User: Which surface of the target does this nanobody cover? The target is the antitoxin SocA-like Panacea domain-containing protein from Pseudidiomarina marina.

Target: MGLIMLSNDVFAKALLQRAESKHISVDNLKLQKLTYYCQGYHLAIYKEPAFDGEICAWEHGPVVSELYNTYRGFGSTCIISQADTDYFSEISESVQHIVDWVLETYGRVGSWTLRNKTHQERPWLSHYDSETCKADNRVITHTELQSFFKENLVAAQDSYLAALLDSVESEAIDVPEHIQNEDQFYAWIMDDSQS

Starting nanobody: QVQLVESGGGSVQAGGSLRLSCAASGYTSGLLAKAWFRQAPGKGDERVAVIMPSSGSPNYADSVKGRFTISQDNAKNTVYLQMNSLKPEDTALYYCASIRPLGGRRIRFNWGQGTQVTVSS

Backbone model:
Amino acid sequence: MGLIMLSNDVFAKALLQRAESKHISVDNLKLQKLTYYCQGYHLAIYKEPAFDGEICAWEHGPVVSELYNTYRGFGSTCIISQADTDYFSEISESVQHIVDWVLETYGRVGSWTLRNKTHQERPWLSHYDSETCKADNRVITHTELQSFFKENLVAAQDSYLAALLDSVESEAIDVPEHIQNEDQFYAWIMDDSQS
Amino acid sequence: QVQLVESGGGSVQAGGSLRLSCAASGYTSGLLAKAWFRQAPGKGDERVAVIMPSSGSPNYADSVKGRFTISQDNAKNTVYLQMNSLKPEDTALYYCASIRPLGGRRIRFNWGQGTQVTVSS
Repeated sequence: MGLIMLSNDVFAKALLQRAESKHISVDNLKLQKLTYYCQGYHLAIYKEPAFDGEICAWEHGPVVSELYNTYRGFGSTCIISQADTDYFSEISESVQHIVDWVLETYGRVGSWTLRNKTHQERPWLSHYDSETCKADNRVITHTELQSFFKENLVAAQDSYLAALLDSVESEAIDVPEHIQNEDQFYAWIMDDSQS
Repeated sequence: QVQLVESGGGSVQAGGSLRLSCAASGYTSGLLAKAWFRQAPGKGDERVAVIMPSSGSPNYADSVKGRFTISQDNAKNTVYLQMNSLKPEDTALYYCASIRPLGGRRIRFNWGQGTQVTVSS
């Protein structure tokens, strides 16, 4: 199931490669935050994740644990992209659009500034106990991400993101309410009287 | 989003065979259906075949039953249409689609650009 979806590893390599081409420095902390913003906006606009993998609420904000571990060897230093393949061309156009927007919007913001920004956002905050000063290290669900980033998308009034959303929404089709099972759905899809 | 690229079209004499491929990239998990459509000159779009990604169960338009076979290779994210016993009336632009849920009762089609099939008598 997850093997068909874009892996978090390929996604991260594509993001890092694109950041390097834009002269944007990315350490492991920033990588995690940029990845979080990419997933959130992609879910809000396209109603699907940009990559496989779970985002968890850690002490220093949202993290994809497998991805964090992959790049832990760099410590706090900037990750050096090893571009032996054009990873950015391997991701879908929708993910490319979101990666570019996130890099242009947040890419030059400092890692700790981004970390602090995520601590003011509902996806992380709903996993934080102010009395113990601890995040619960649990998964931030796709529903939590999609809900917040849809609100954030509307509030930002960004014309580019709005255009992406309008494109997706204008192509939605409503399945008639009488279609209740797979057999009915497949018959409905094959019915030439549909649009 | 899923991006779809068709290949395998061309010209063939009546009675011949062709195999179309539709390669998918991007997020392919959770699709409701994968399908082939065609558009003949001067005619509207016709649904040709659909396949259920999880079970591989196919469905066909009456005009192609017994001659066309839809199949999938999930490891390669590719859908195929084997077309046998081709007739001049099969001449069309063939294009594939993937169908995904958007939540609630809403769905979205993602379309390929198509590959031309021409069957001469």

Reply: It covers a hydrophobic helical face bearing target F185, Y186, I189 and M190, the loop around I173, and acidic residues such as E48 and E171. Numbering is sequential along each chain. All structures and outcomes here are computational predictions, not measurements.

User: Is binding preserved, improved, or reduced following R108L?

Reply: Predicted to improve, so the mutation enters the parent sequence, the best design so far. In CDR3, arginine forms a salt bridge with target E171, whereas leucine simply rests against that residue. Binder R100 also gains a hydrogen bond to the backbone of target Y46. The charge pair appears dispensable.

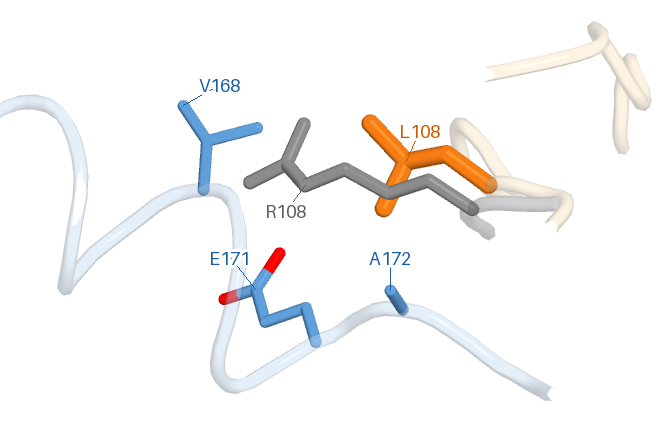
R108L beside target V168, E171 and A172, with the old side chain gray, the new one orange and target residues blue. Each close-up shows one of several predicted models, with close polar atoms joined by dashes; the text follows the consensus of the predictions, so the two can differ.

User: What's Y27V likely to do to binding?

Reply: Likely nothing, and the parent sequence stays. Tyrosine and valine at this CDR1 position both lie against target P49, suggesting that the aromatic ring adds little.

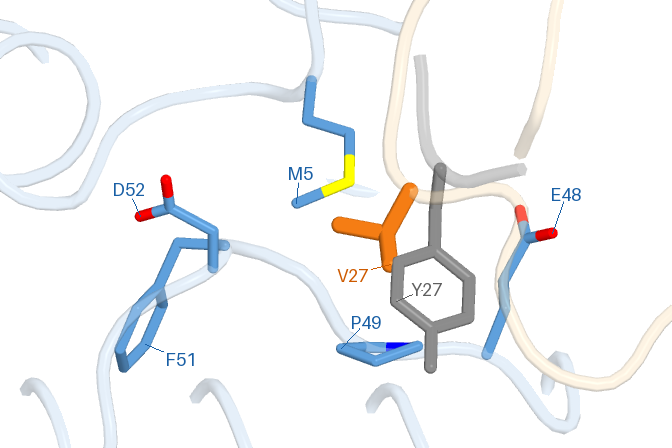
Y27V near target M5, E48 and P49.

User: How would you characterise the impact of Y27R+P101R+K-for-R at 106, that is, Y27R+P101R+R106K, on the bound state?

Reply: It is predicted to be stabilised, and all three mutations are kept. The pose shifts. Binder residue 27 leaves target P49 to meet E93 and hydrogen-bond to Q96. In CDR3, where proline only grazed target K47, R101 reaches target L3 and the G2 backbone. Binder K106 gives up arginine's salt bridge to target E169, retains the one to D174, and lies against Y46 and V168. No single mutation can take the credit.

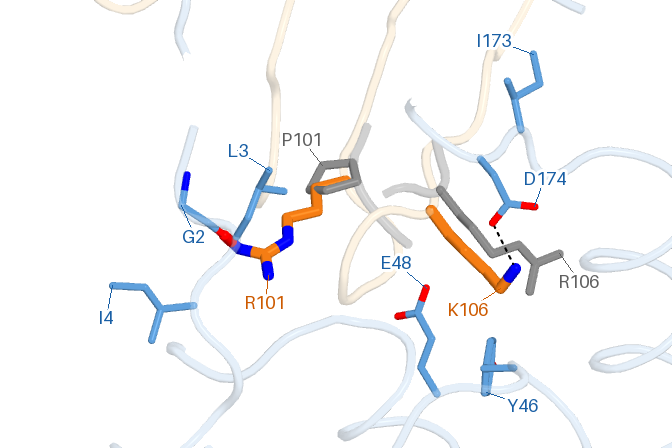
R106K and P101R near target G2, L3, Y46 and D174, with the previous binder superimposed on the new pose.

User: Does R27L+R101N preserve, improve, or reduce binding?

Reply: Predicted binding is reduced, so both arginines stay. Leucine cannot hydrogen-bond to target Q96 through its side chain and finds no lasting contact. The shorter N101 still touches target L3 but loses the G2 backbone bond, while binder L102 comes away from target Y46 and E93. Long polar side chains may suit these sites.

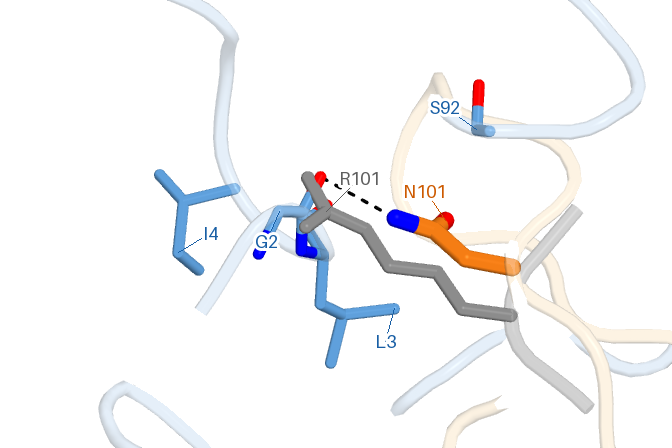
R101N beside target G2, L3 and I4.

User: What's I99V+L108H+F109L likely to do?

Reply: Likely diminish binding greatly, so the parent sequence stands. In that sequence, these CDR3 residues cover target I189, E171 with A172, and I173, respectively. The variant has no reliably predicted pose, so new contacts cannot be described. Thinning this hydrophobic cover is a plausible cause.

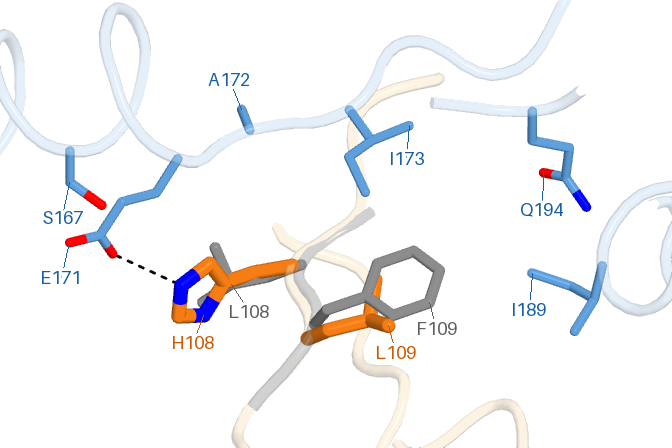
L108H and F109L with target E171, A172, I173 and I189.

User: How does P58K+F109L affect the bound state?

Reply: It is destabilised in the model, and neither mutation is kept. In CDR2, residue 58 loses its backbone hydrogen bond to target Y186. Binder L109 only skims target I173, where phenylalanine sat snugly, and binder I107 loses target F185. New contacts from binder S55 and S57 apparently cannot compensate. Both variants containing F109L fare worse, hinting that the ring matters, though neither isolates it.

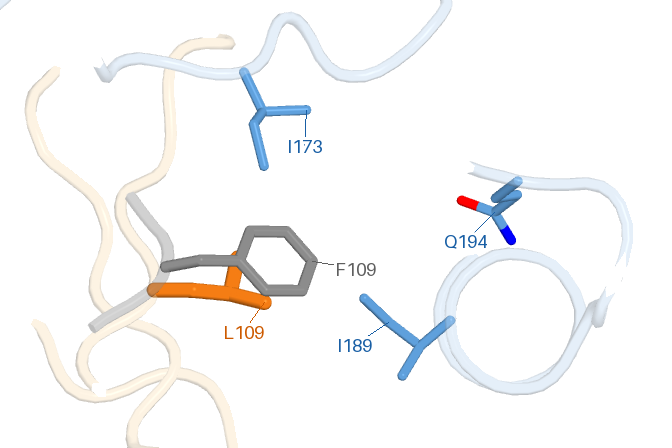
F109L near target I173, I189 and Q194.

User: Is binding preserved, improved, or reduced following S29Y?

Reply: Reduced, in the prediction, so serine stays. Neither residue at this CDR1 position touches the target consistently, so direct contacts don't explain it. The effect may be indirect, since binder R27 loses target E93 and binder L102 loses target Y46 and its backbone bond to E93.

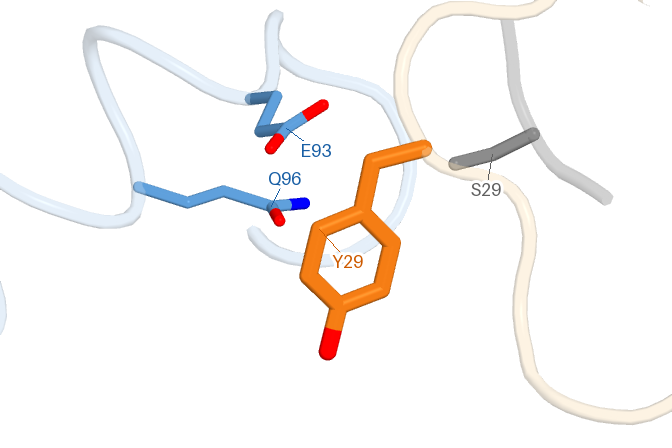
S29Y with target E93 and Q96.

User: What's S57Y+K106Y likely to do to binding?

Reply: Likely diminish it, leaving the parent sequence unchanged. In CDR2, residue 57 loses its backbone hydrogen bond to target Y186. Binder Y106 still lies against target Y46 and V168 but cannot form lysine's salt bridge with D174. Binder R105 takes up that bridge while losing hydrogen bonds to target E48, P176 and I179. A positive charge at 106 may suit these acidic surroundings better.

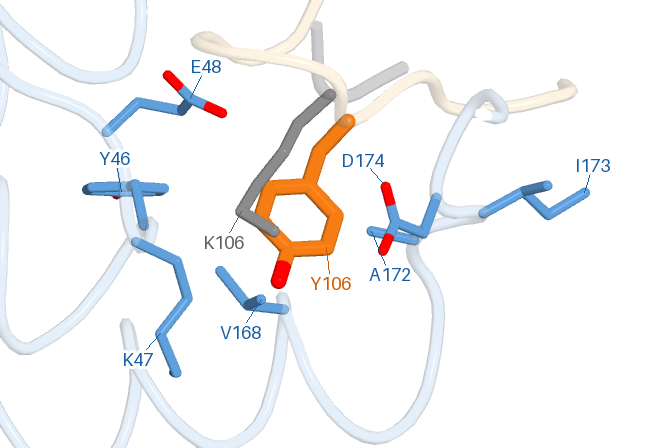
K106Y among target Y46, V168, A172 and D174.

User: What is the impact of R27Y+L108K on the bound state?

Reply: It is computed to be destabilised, so neither mutation carries forward. Binder Y27 touches target E93 and Q96 but lacks arginine's hydrogen bond. Binder K108 trades leucine's packing against target E171 and A172 for a salt bridge to E171. As in the first step, pairing charges there seems no better than nonpolar contact.

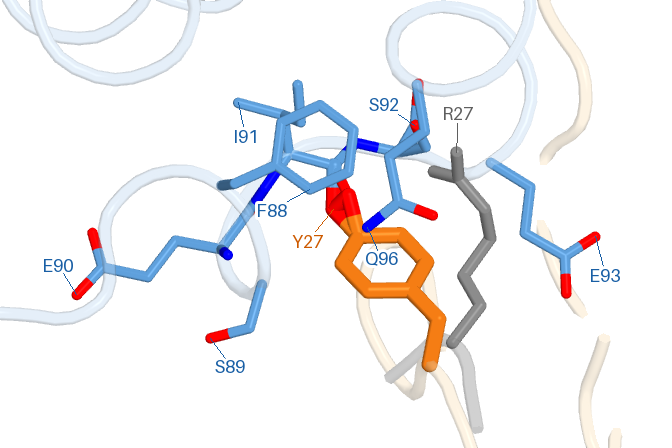
R27Y near target S92, E93 and Q96, with the previous binder superimposed on the new pose.

User: Is binding preserved, improved, or reduced following M52S+G104T?

Reply: Predicted binding is greatly improved, and both join the parent sequence. In CDR2, methionine spread over target E182, F185 and Y186, while serine concentrates on Y186 and hydrogen-bonds to it. Binder A33 now meets that tyrosine too. In CDR3, threonine replaces a glycine that hardly reached the target, touching target L3 and I4 and hydrogen-bonding to E48. Either new hydroxyl, or both, may contribute.

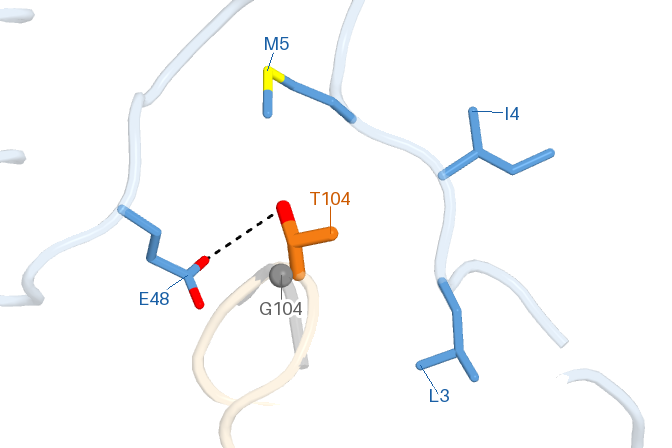
G104T beside target L3, I4 and E48.

User: What's A33F likely to do?

Reply: Likely diminish binding sharply, so alanine stays. This CDR1 residue sits against target Y186. Phenylalanine also reaches target E182 and F185, but binder S52 and the L32 backbone lose their hydrogen bonds to Y186. The ring probably crowds a closely fitted site, so touching more of the target doesn't help.

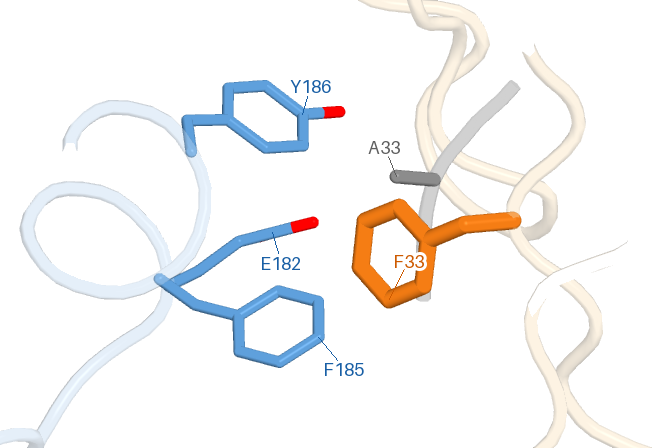
A33F beside target E182, F185 and Y186.

User: How would you characterise the impact of L102T+T104Y+L108K on the bound state?

Reply: It is predicted to be strongly destabilised, and the parent sequence stands. Binder L102 nestled against target Y46, E93 and S94 with backbone hydrogen bonds, but threonine makes only glancing contact. Binder Y104 moves to target M5 and loses the side-chain bond to E48, while binder K108 finds no stable partner. CDR3 seems to loosen in several places at once.

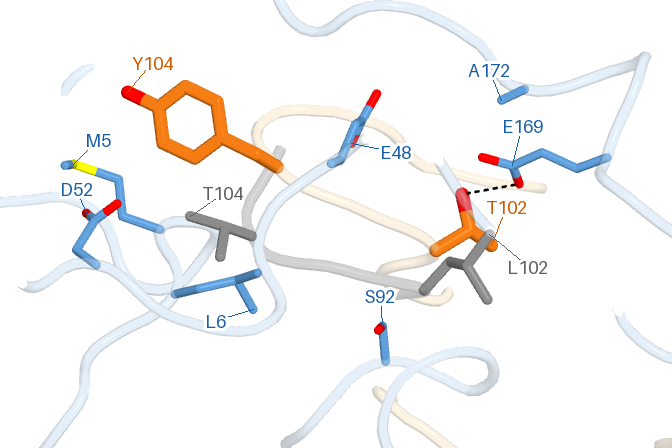
L102T and T104Y with target M5, E48, S92 and A172.

User: Does T104S+K106R+I107V preserve, improve, or reduce binding?

Reply: Predicted binding falls steeply, so none is kept. Binder S104 still hydrogen-bonds to target E48, R106 still pairs with target D174, and V107 retains the backbone bond to target I173. What goes is packing, against target L3 and I4, Y46 and V168, and I173, respectively. Even conservative mutations can apparently be costly together when they give up close fit.

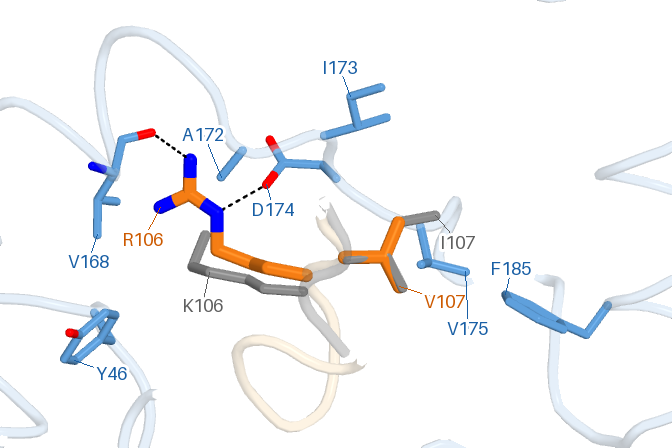
I107V and K106R among target Y46, V168, I173, D174 and F185.

User: What's G103T likely to do to binding?

Reply: Likely enhance it, and it enters the parent sequence. This CDR3 glycine only brushed the target, whereas threonine fits against target Y46 and E48 and hydrogen-bonds to E48. Binder K106 gains a salt bridge to the same glutamate, although binder T104 loses its side-chain bond there. Threonine's methyl and hydroxyl plausibly suit a site that is part aromatic, part acidic.

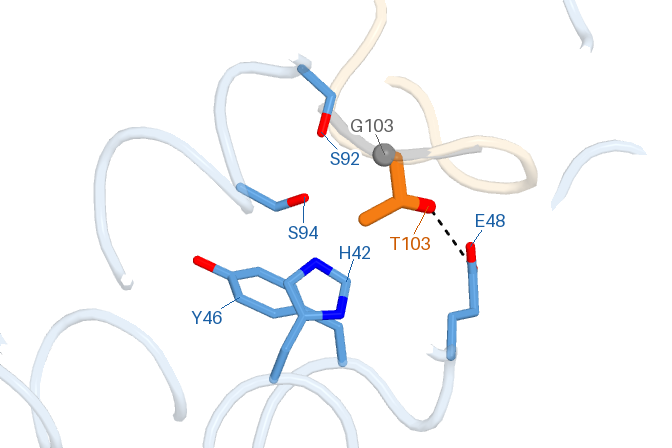
G103T beside target H42, Y46, E48 and S94.

User: How does R101K+L102E+K106L affect the bound state?

Reply: It is expected to be severely destabilised, so the parent sequence stays. No dependable pose emerges, leaving only the old contacts as clues. Binder R101 was only lightly engaged, but L102E puts a negative charge near target E93, and K106L removes the charge that paired with target E48 and D174. Both probably suit this acidic surface poorly.

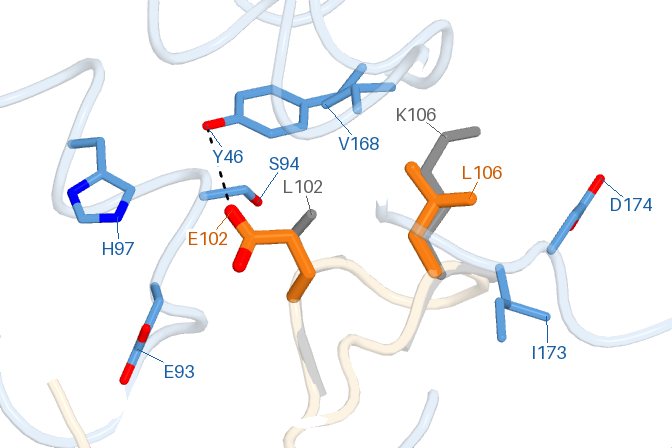
L102E and K106L with target Y46, E93, S94 and D174.

User: Which design is best overall, and what does this target want from a binder?

Reply: The best carries Y27R+M52S+P101R+G103T+G104T+R106K+R108L. It is predicted to bind far better than the starting nanobody, with a confidently modelled interface.

Final sequence: QVQLVESGGGSVQAGGSLRLSCAASGRTSGLLAKAWFRQAPGKGDERVAVISPSSGSPNYADSVKGRFTISQDNAKNTVYLQMNSLKPEDTALYYCASIRRLTTRKILFNWGQGTQVTVSS

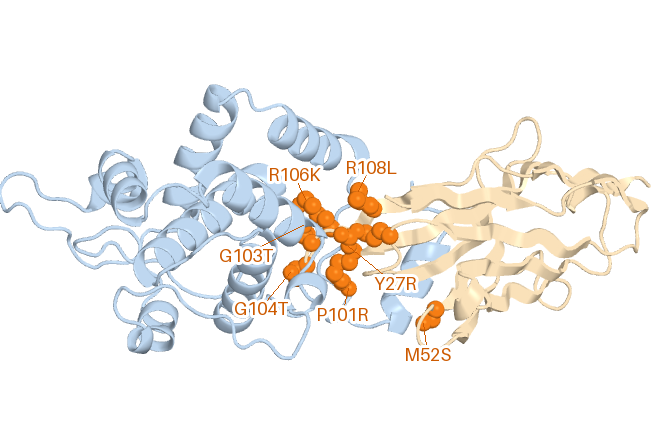
The final complex, with the target pale blue, the binder pale orange and side chains that differ from the start as orange spheres.

The predictions favor a hydrophobic CDR3 core: I107 against target I173, V175, F185 and W188, F109 on target I173, and I99 on target I189. They also favor leucine at 102, against target Y46, E93 and S94, and at 108, even beside target E171.

Around target E48, they favor threonines at binder 103 and 104 and lysine at 106, which also pairs with target D174. Arginine at 27 supplies a hydrogen bond to target Q96. Around target Y186, small side chains fare best: alanine at binder 33 and serine at 52. Only R108L and G103T show their benefit alone; the other gains come from combined steps.

The predictions argue against bulk at binder 33 and tyrosine at 29. Less certainly, since these mutations come in groups, they discourage trimming the CDR3 hydrophobic residues, making 102 polar or acidic, and removing the positive charge at 106.